# Fitting a nanobody to proline racemase

The nanobody covers a patch of proline racemase where β-strands present aromatic, small and hydrophobic side chains beside an acidic tail. All structures and binding effects described here come from computation, and none has been measured in a laboratory.

Target sequence: MIYDAENTFLWQKDVASVGTGGIDSDVVYLGKGDAVQPLWLAVTVSAPLSDDATVTVETSEKETMAGKKTLGTFTLAKGERKLAAKLPVGVLGYVRVHVAAASGTLGAAKMNAVLVLDTDL

Starting nanobody: QVQLVESGGGLVRTGGSLRLSCAASGSGYMILKVKWYRQAPGLQREWIATIRMFGSTEYASSVEGRFTGSRENEETVYLYLNNLEPEDTAVYYCEVRLARARRSYWGQGTQVTVSS

Numbering is sequential along each chain rather than an antibody scheme, and residues belong to the nanobody unless marked as the target's. Each round mutates the reference, meaning the best design so far, and is compared with it. CDR1, CDR2 and CDR3 are the nanobody's binding loops.

## Round 1

What does p.Lys33Arg + p.Arg52Asn do to the starting design?

Prediction: Binding is greatly reduced. In the reference, CDR1's Lys33 forms salt bridges with target Asp118 and Asp120, and CDR2's Arg52 also pairs with that Asp120. The variant has no reliable placement, but losing the charge at 52 is a plausible cost, since 33 stays positive.

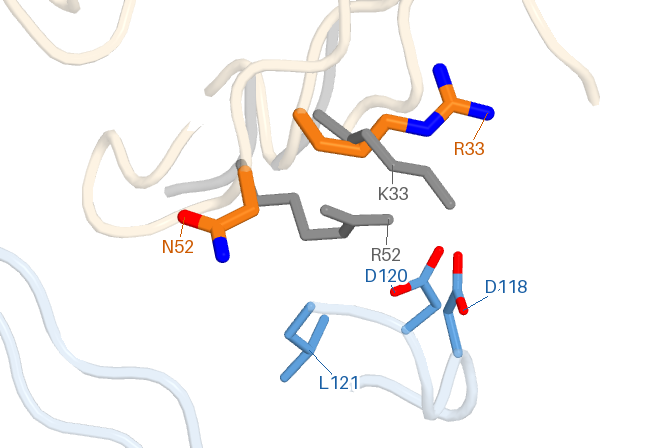
Mutations p.Lys33Arg + p.Arg52Asn are overlaid on the reference pose, with old side chains gray, new ones orange, and target Asp118, Asp120 and Leu121 blue. In every panel, a dashed line is a polar contact in that particular model; some don't hold up in repeat predictions, and the text doesn't count them.

## Round 2

How does p.Arg52His + p.Ala99Arg fare?

Prediction: The pair sharply reduces binding and leaves the pose uncertain. Histidine, shorter and mostly neutral, probably cannot reproduce Arg52's salt bridge to target Asp120. Arginine also adds bulk in CDR3, where Ala99 only grazes target Val114.

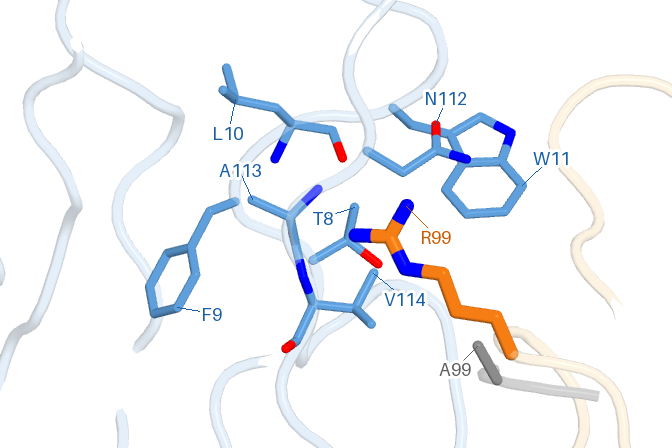
Mutation p.Ala99Arg is overlaid on the reference pose near target Trp11 and Val114.

## Round 3

What follows from p.Phe54Asp + p.Gly55Ile?

Prediction: Binding is strongly reduced. CDR2's Phe54 normally rests against target Ala42, Lys82, Leu83, Ala84 and Leu121, and it joins Gly55 in hydrogen bonding to that leucine, backbone to backbone. No dependable pose emerges; aspartate may suit this largely nonpolar site poorly, and isoleucine may strain the loop.

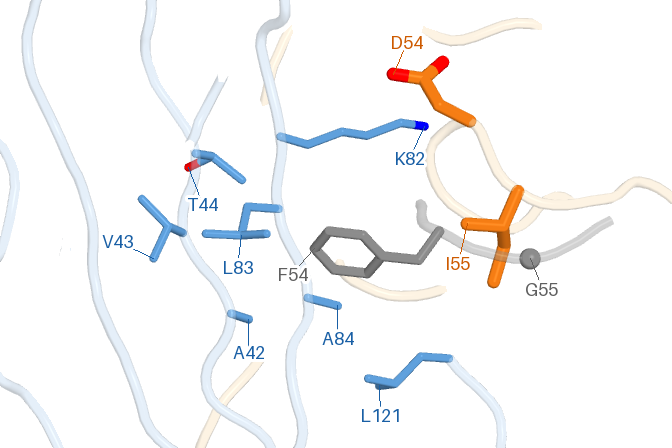
Mutations p.Phe54Asp + p.Gly55Ile are overlaid on the reference pose with target Ala42, Leu83 and Leu121.

## Round 4

What is the effect of p.Ser27Leu + p.Gly55Asp?

Prediction: Binding is much reduced, and the new contacts are unresolved. Ser27 in CDR1 has no lasting partner, whereas Gly55 bonds to the backbone of target Leu121. Aspartate there could restrict the backbone and repel the acidic tail.

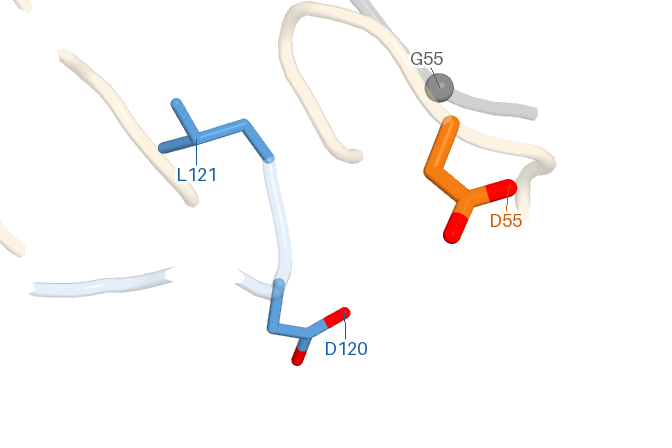
Mutation p.Gly55Asp appears beside target Asp120 and Leu121.

## Round 5

How does the nanobody respond to p.Met30Ile + p.Lys33Arg?

Prediction: Its binding is reduced. Met30 in CDR1 lies against target Trp11, Thr44 and Asn112, where isoleucine, branching close to the backbone, may fit awkwardly. Arginine retains Lys33's charge, but without a trustworthy pose neither mutation can be singled out.

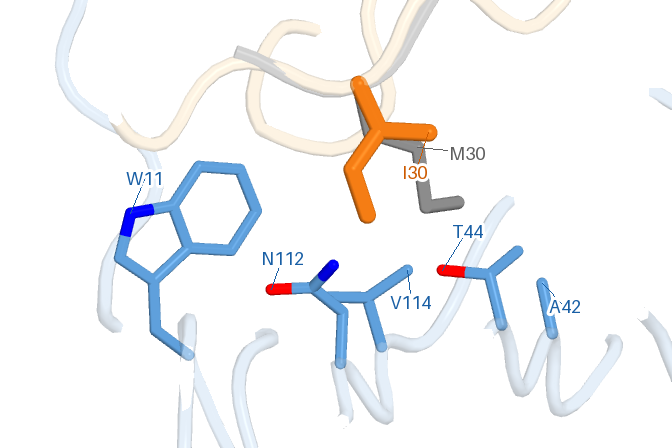
Mutation p.Met30Ile is shown with target Trp11, Thr44 and Asn112.

## Round 6

What happens with p.Arg97Val + p.Arg100Leu?

Prediction: These CDR3 mutations reduce binding, with no settled pose. Valine cannot replace Arg97's salt bridge to target Asp118, and leucine may lack the reach that lets Arg100 lie against target Trp11 and Val114.

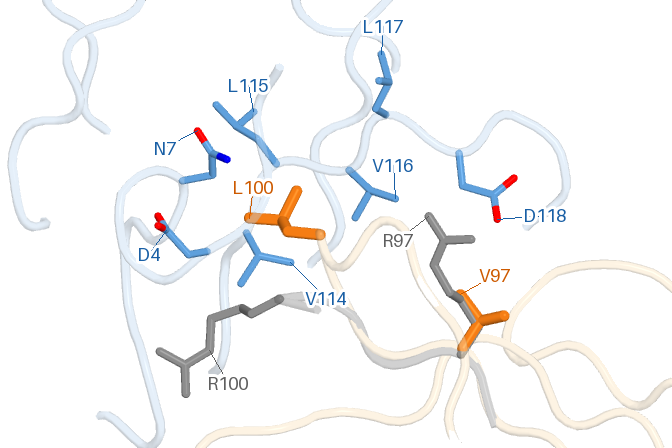
Mutations p.Arg97Val + p.Arg100Leu are overlaid on the reference pose near target Val114 and Asp118.

## Round 7

What comes of p.Met30Leu + p.Lys33Arg + p.Met53Ile + p.Arg97Lys?

Prediction: Binding is improved, and all four mutations enter the reference. Arg33 keeps the salt bridges to target Asp118 and Asp120 and adds a hydrogen bond to the latter's backbone, a role suited to arginine's broad charged tip. Leu30 holds on to target Trp11 and Thr44 but leaves Asn112, and Ala99 now meets that tryptophan.

Ile53 keeps a backbone hydrogen bond to target Lys82 but loses target Thr44, as does framework Glu74. Lys97 touches target Asp118 without a salt bridge, and Arg100 leaves target Val114. The gains apparently outweigh these losses, though no single mutation can take the credit.

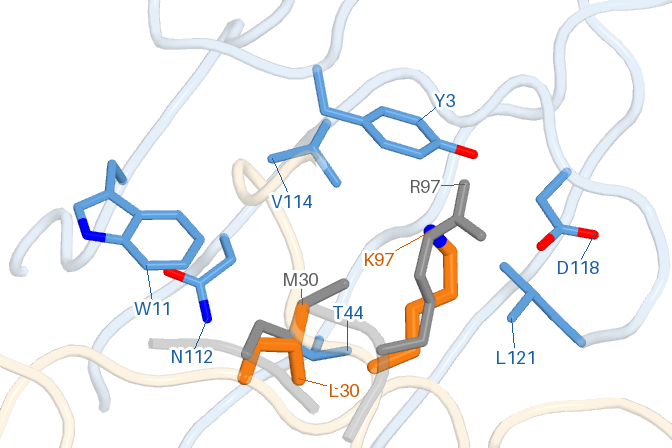
Mutations p.Met30Leu + p.Arg97Lys appear with target Trp11, Thr44 and Asp118.

## Round 8

How does p.Arg52Asn + p.Ile53Leu + p.Ser56Gly + p.Ser104Asn compare?

Prediction: Binding is greatly reduced, and the variant cannot be placed reliably. Neither serine has a stable target contact, and Ile53 bonds through its backbone. Suspicion therefore falls on losing Arg52, which pairs with target Asp120 and leans on target Leu121.

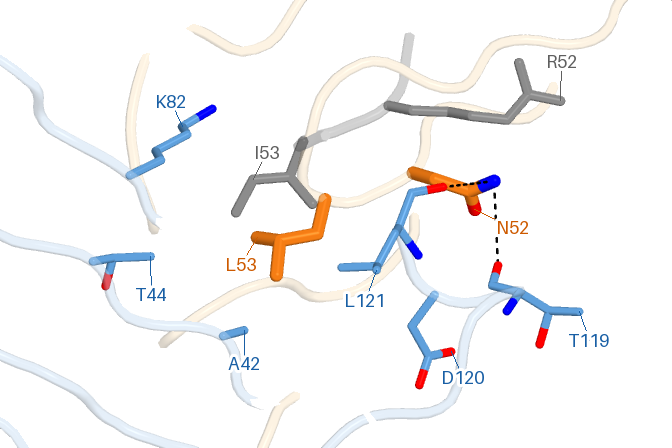
Mutations p.Arg52Asn + p.Ile53Leu are drawn with target Lys82, Asp120 and Leu121.

## Round 9

What does p.Leu30Asp + p.Ala99Val do?

Prediction: It reduces binding severely. Both original residues touch target Trp11, and Leu30 also reaches target Thr44. The new arrangement is uncertain, but aspartate would be costly to bury against an aromatic ring, and valine may crowd it.

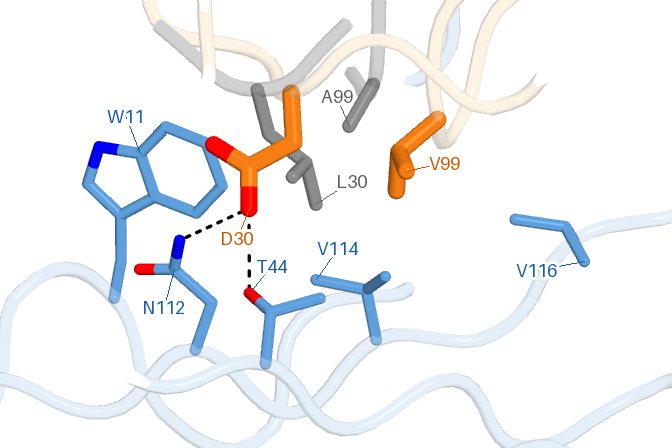
Mutations p.Leu30Asp + p.Ala99Val appear near target Trp11, Thr44 and Val114.

## Round 10

What results from p.Tyr29Ile + p.Arg52Ile + p.Gly55Glu + p.Arg102Leu?

Prediction: Binding is heavily reduced, with no clear pose. In the reference, CDR1's Tyr29 only brushes target Trp11, and CDR3's Arg102 skims target Ile2 and Tyr3. The likelier trouble is in CDR2, which loses a positive charge and gains a negative one beside the acidic tail.

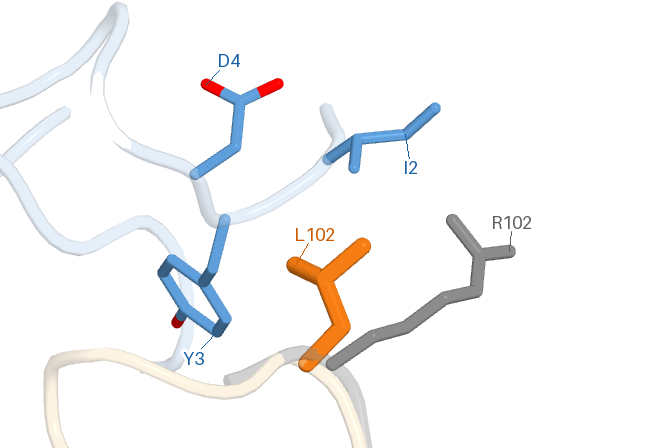
Mutation p.Arg102Leu is overlaid on the reference pose beside target Ile2, Tyr3 and Asp4.

## Round 11

How does p.Gly28Phe + p.Arg52Lys + p.Phe54Tyr + p.Arg100Tyr perform?

Prediction: Together they greatly reduce binding. Lysine keeps the charge facing target Asp120 but has less reach, and Tyr54 brings a hydroxyl to a largely nonpolar site. Rings also replace Gly28, at the edge of target Trp11 and Gln12, and Arg100, which hydrogen bonds to target Thr8. Lacking a credible pose, the cause stays open.

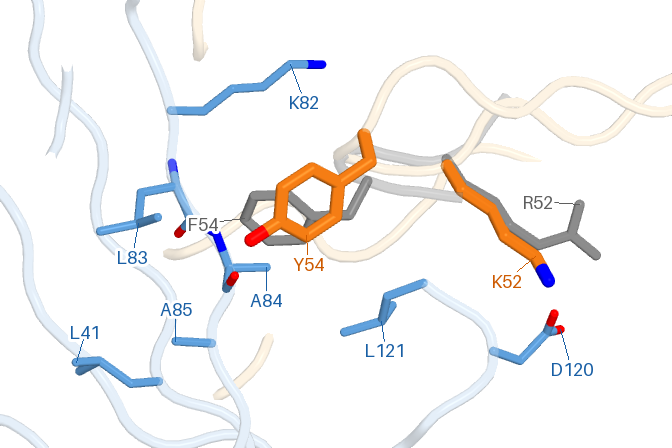
Mutations p.Arg52Lys + p.Phe54Tyr are overlaid on the reference pose with target Leu83, Ala84 and Asp120.

## Round 12

What changes with p.Arg52Leu + p.Gly55Phe?

Prediction: Binding is sharply reduced, and the nanobody shifts. Leu52 touches target Leu121 but cannot pair with target Asp120. Phe55 meets target Trp40 and Leu121, and Phe54 gains target Thr44. However, target Leu121 loses Leu32 and its backbone bond with Phe54, while Arg33's salt bridge to target Asp118 breaks. The added packing seems a poor trade for this grip on the tail.

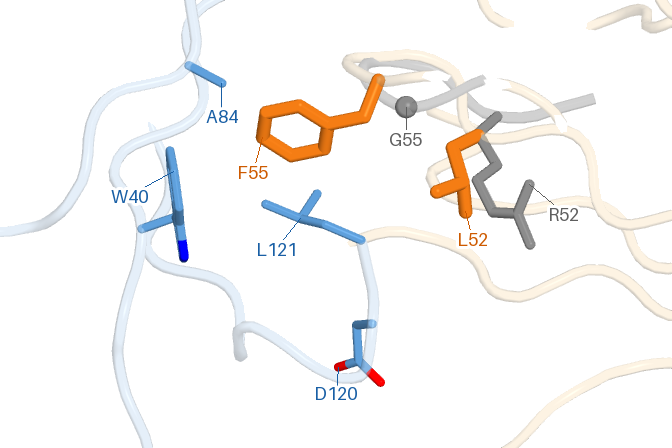
Mutations p.Arg52Leu + p.Gly55Phe are shown with target Trp40, Asp120 and Leu121.

## Round 13

What follows from p.Arg52Asn + p.Ile53Leu + p.Ala101Tyr + p.Arg103Glu?

Prediction: Reduced binding follows. Asn52 retains target Leu121 but not the salt bridge to target Asp120. Arg33 loses its bond to that aspartate's backbone and its pairing with target Asp118, and Leu32 trades target Leu121 for Val116. Leu53 gains target Thr44 and Arg102 settles on target Tyr3, apparently too little to compensate. In CDR3, Tyr101 only grazes the target and Glu103 has no regular partner.

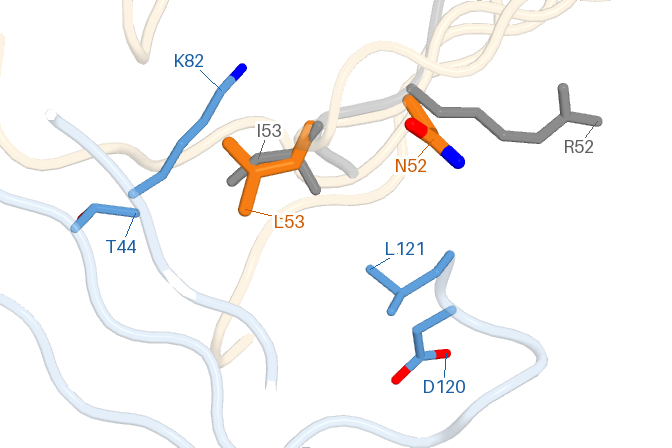
Mutations p.Arg52Asn + p.Ile53Leu appear with target Thr44, Lys82 and Asp120.

## Round 14

How does p.Leu32Val + p.Phe54Leu fare?

Prediction: Binding is strongly reduced, leaving the pose unresolved. CDR1's Leu32 normally contacts target Leu121, and Phe54 covers target Ala42 and Lys82 through Ala84. Both replacements are hydrophobic but smaller, suggesting that size and shape matter here.

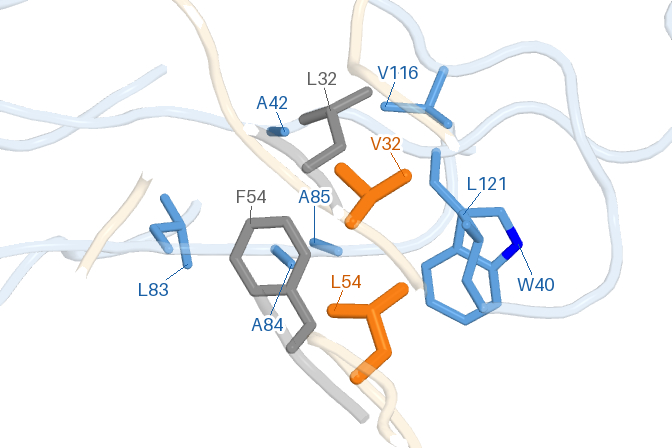
Mutations p.Leu32Val + p.Phe54Leu are drawn with target Ala42, Ala84 and Leu121.

## Round 15

What is the effect of p.Leu32Met + p.Ile53Glu + p.Arg100Ile + p.Arg102Met?

Prediction: Binding is reduced, in an altered pose. Met32 moves from target Leu121 to Trp11 and Val114, and Glu53 hydrogen bonds to target Thr44 and Asn112. Met102 lies along target Leu115 through Leu117, and Lys35 pairs with target Asp120.

In exchange, Ile100 lacks arginine's contacts with target Thr8 and Trp11, Leu30 leaves target Thr44, Arg33 loses its salt bridge to target Asp118, and Arg52 approaches the target's positive Lys82. The new contacts do not seem to repay those they displace.

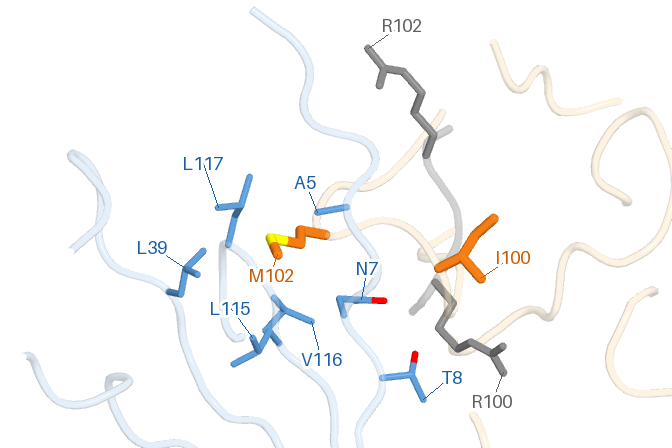
Mutations p.Arg100Ile + p.Arg102Met appear with target Ala5, Asn7, Leu115 and Leu117.

## Round 16

What happens with p.Leu32Ile + p.Arg52Ile + p.Phe54Ile + p.Arg100Met?

Prediction: Binding is greatly reduced, and no convincing pose remains. The set reshapes a side chain touching target Leu121 and removes the charge facing target Asp120, the ring over target Ala42 and the arginine bonded to target Thr8. Any of these could contribute.

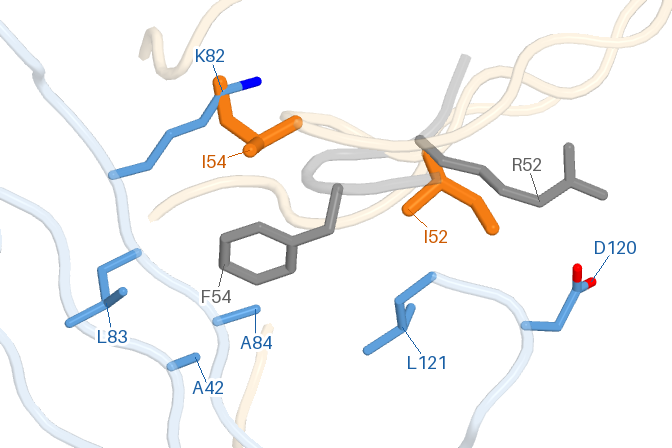
Mutations p.Arg52Ile + p.Phe54Ile are overlaid on the reference pose near target Ala42, Leu83 and Asp120.

## Round 17

What comes of p.Val34Ala + p.Ile53Leu + p.Glu58Asp + p.Ala101Glu?

Prediction: Binding is essentially unchanged, so the reference stays. Leu53 keeps the backbone bond to target Lys82 and adds contact with target Thr44, while framework Arg71 no longer sits near that like-charged lysine. Neither brings a net benefit. Positions 34, 58 and 101 have no persistent target contact before or after.

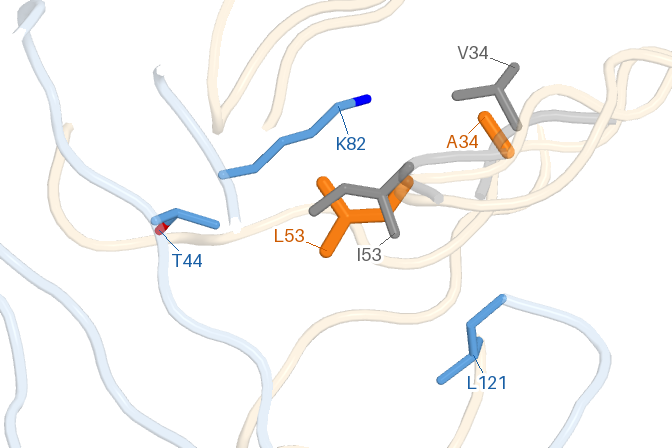
Mutations p.Val34Ala + p.Ile53Leu are shown with target Thr44, Lys82 and Leu121.

## Round 18

How does p.Ala101Glu + p.Ser104Asn compare?

Prediction: This CDR3 pair improves binding and joins the reference. Neither original residue steadily touches the target; now Glu101 brushes target Tyr3, Asn104 still has no partner, and Arg100 regains target Val114. These small differences do not clearly explain the gain.

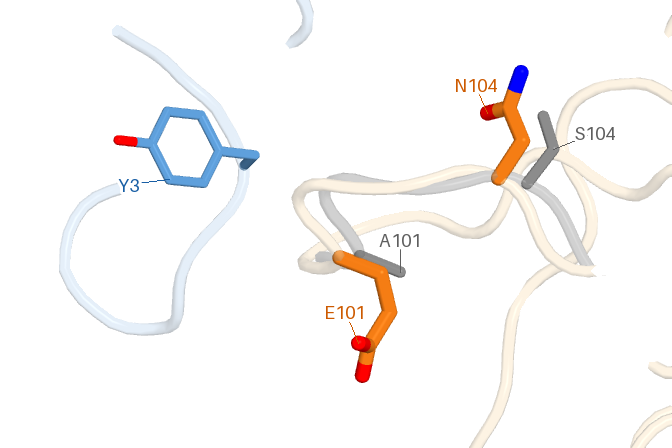
Mutations p.Ala101Glu + p.Ser104Asn appear with target Tyr3.

## The resulting design

The best design overall carries p.Met30Leu + p.Lys33Arg + p.Met53Ile + p.Arg97Lys + p.Ala101Glu + p.Ser104Asn. Its predicted binding is greatly improved over the start, with moderate confidence in the modelled interface.

Final sequence: QVQLVESGGGLVRTGGSLRLSCAASGSGYLILRVKWYRQAPGLQREWIATIRIFGSTEYASSVEGRFTGSRENEETVYLYLNNLEPEDTAVYYCEVKLARERRNYWGQGTQVTVSS

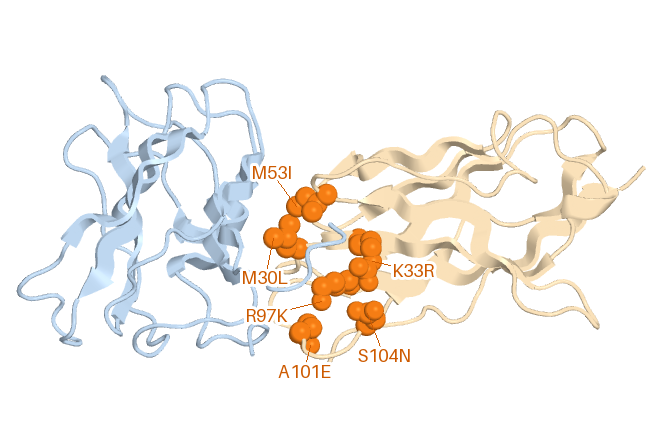
The whole final complex shows the target in pale blue, the nanobody in pale orange and the mutated side chains as orange spheres.

## What does this target want from a binder?

The predictions favor positive side chains facing target Asp118 and Asp120, especially arginines at 33 and 52, with lysine or arginine nearby at 97. Every variant replacing Arg52, even with lysine, has reduced predicted binding, although other mutations always accompany the change.

They also favor phenylalanine at 54 against target Ala42 and Lys82 through Ala84, and glycine at 55, with both backbones bonded to target Leu121 and Leu32 alongside. Around target Trp11, the preferred combination is nonpolar Leu30, small Ala99 and long Arg100. Position 53 bonds through its backbone and appears to accept isoleucine or leucine. Glu101 and Asn104 are favored as a pair, for unclear reasons.

The predictions weigh against acidic residues at 30, 54 or 55, smaller side chains at 54, bulk at 55, and extra hydrophobic contact gained at the expense of salt bridges to the target's acidic tail.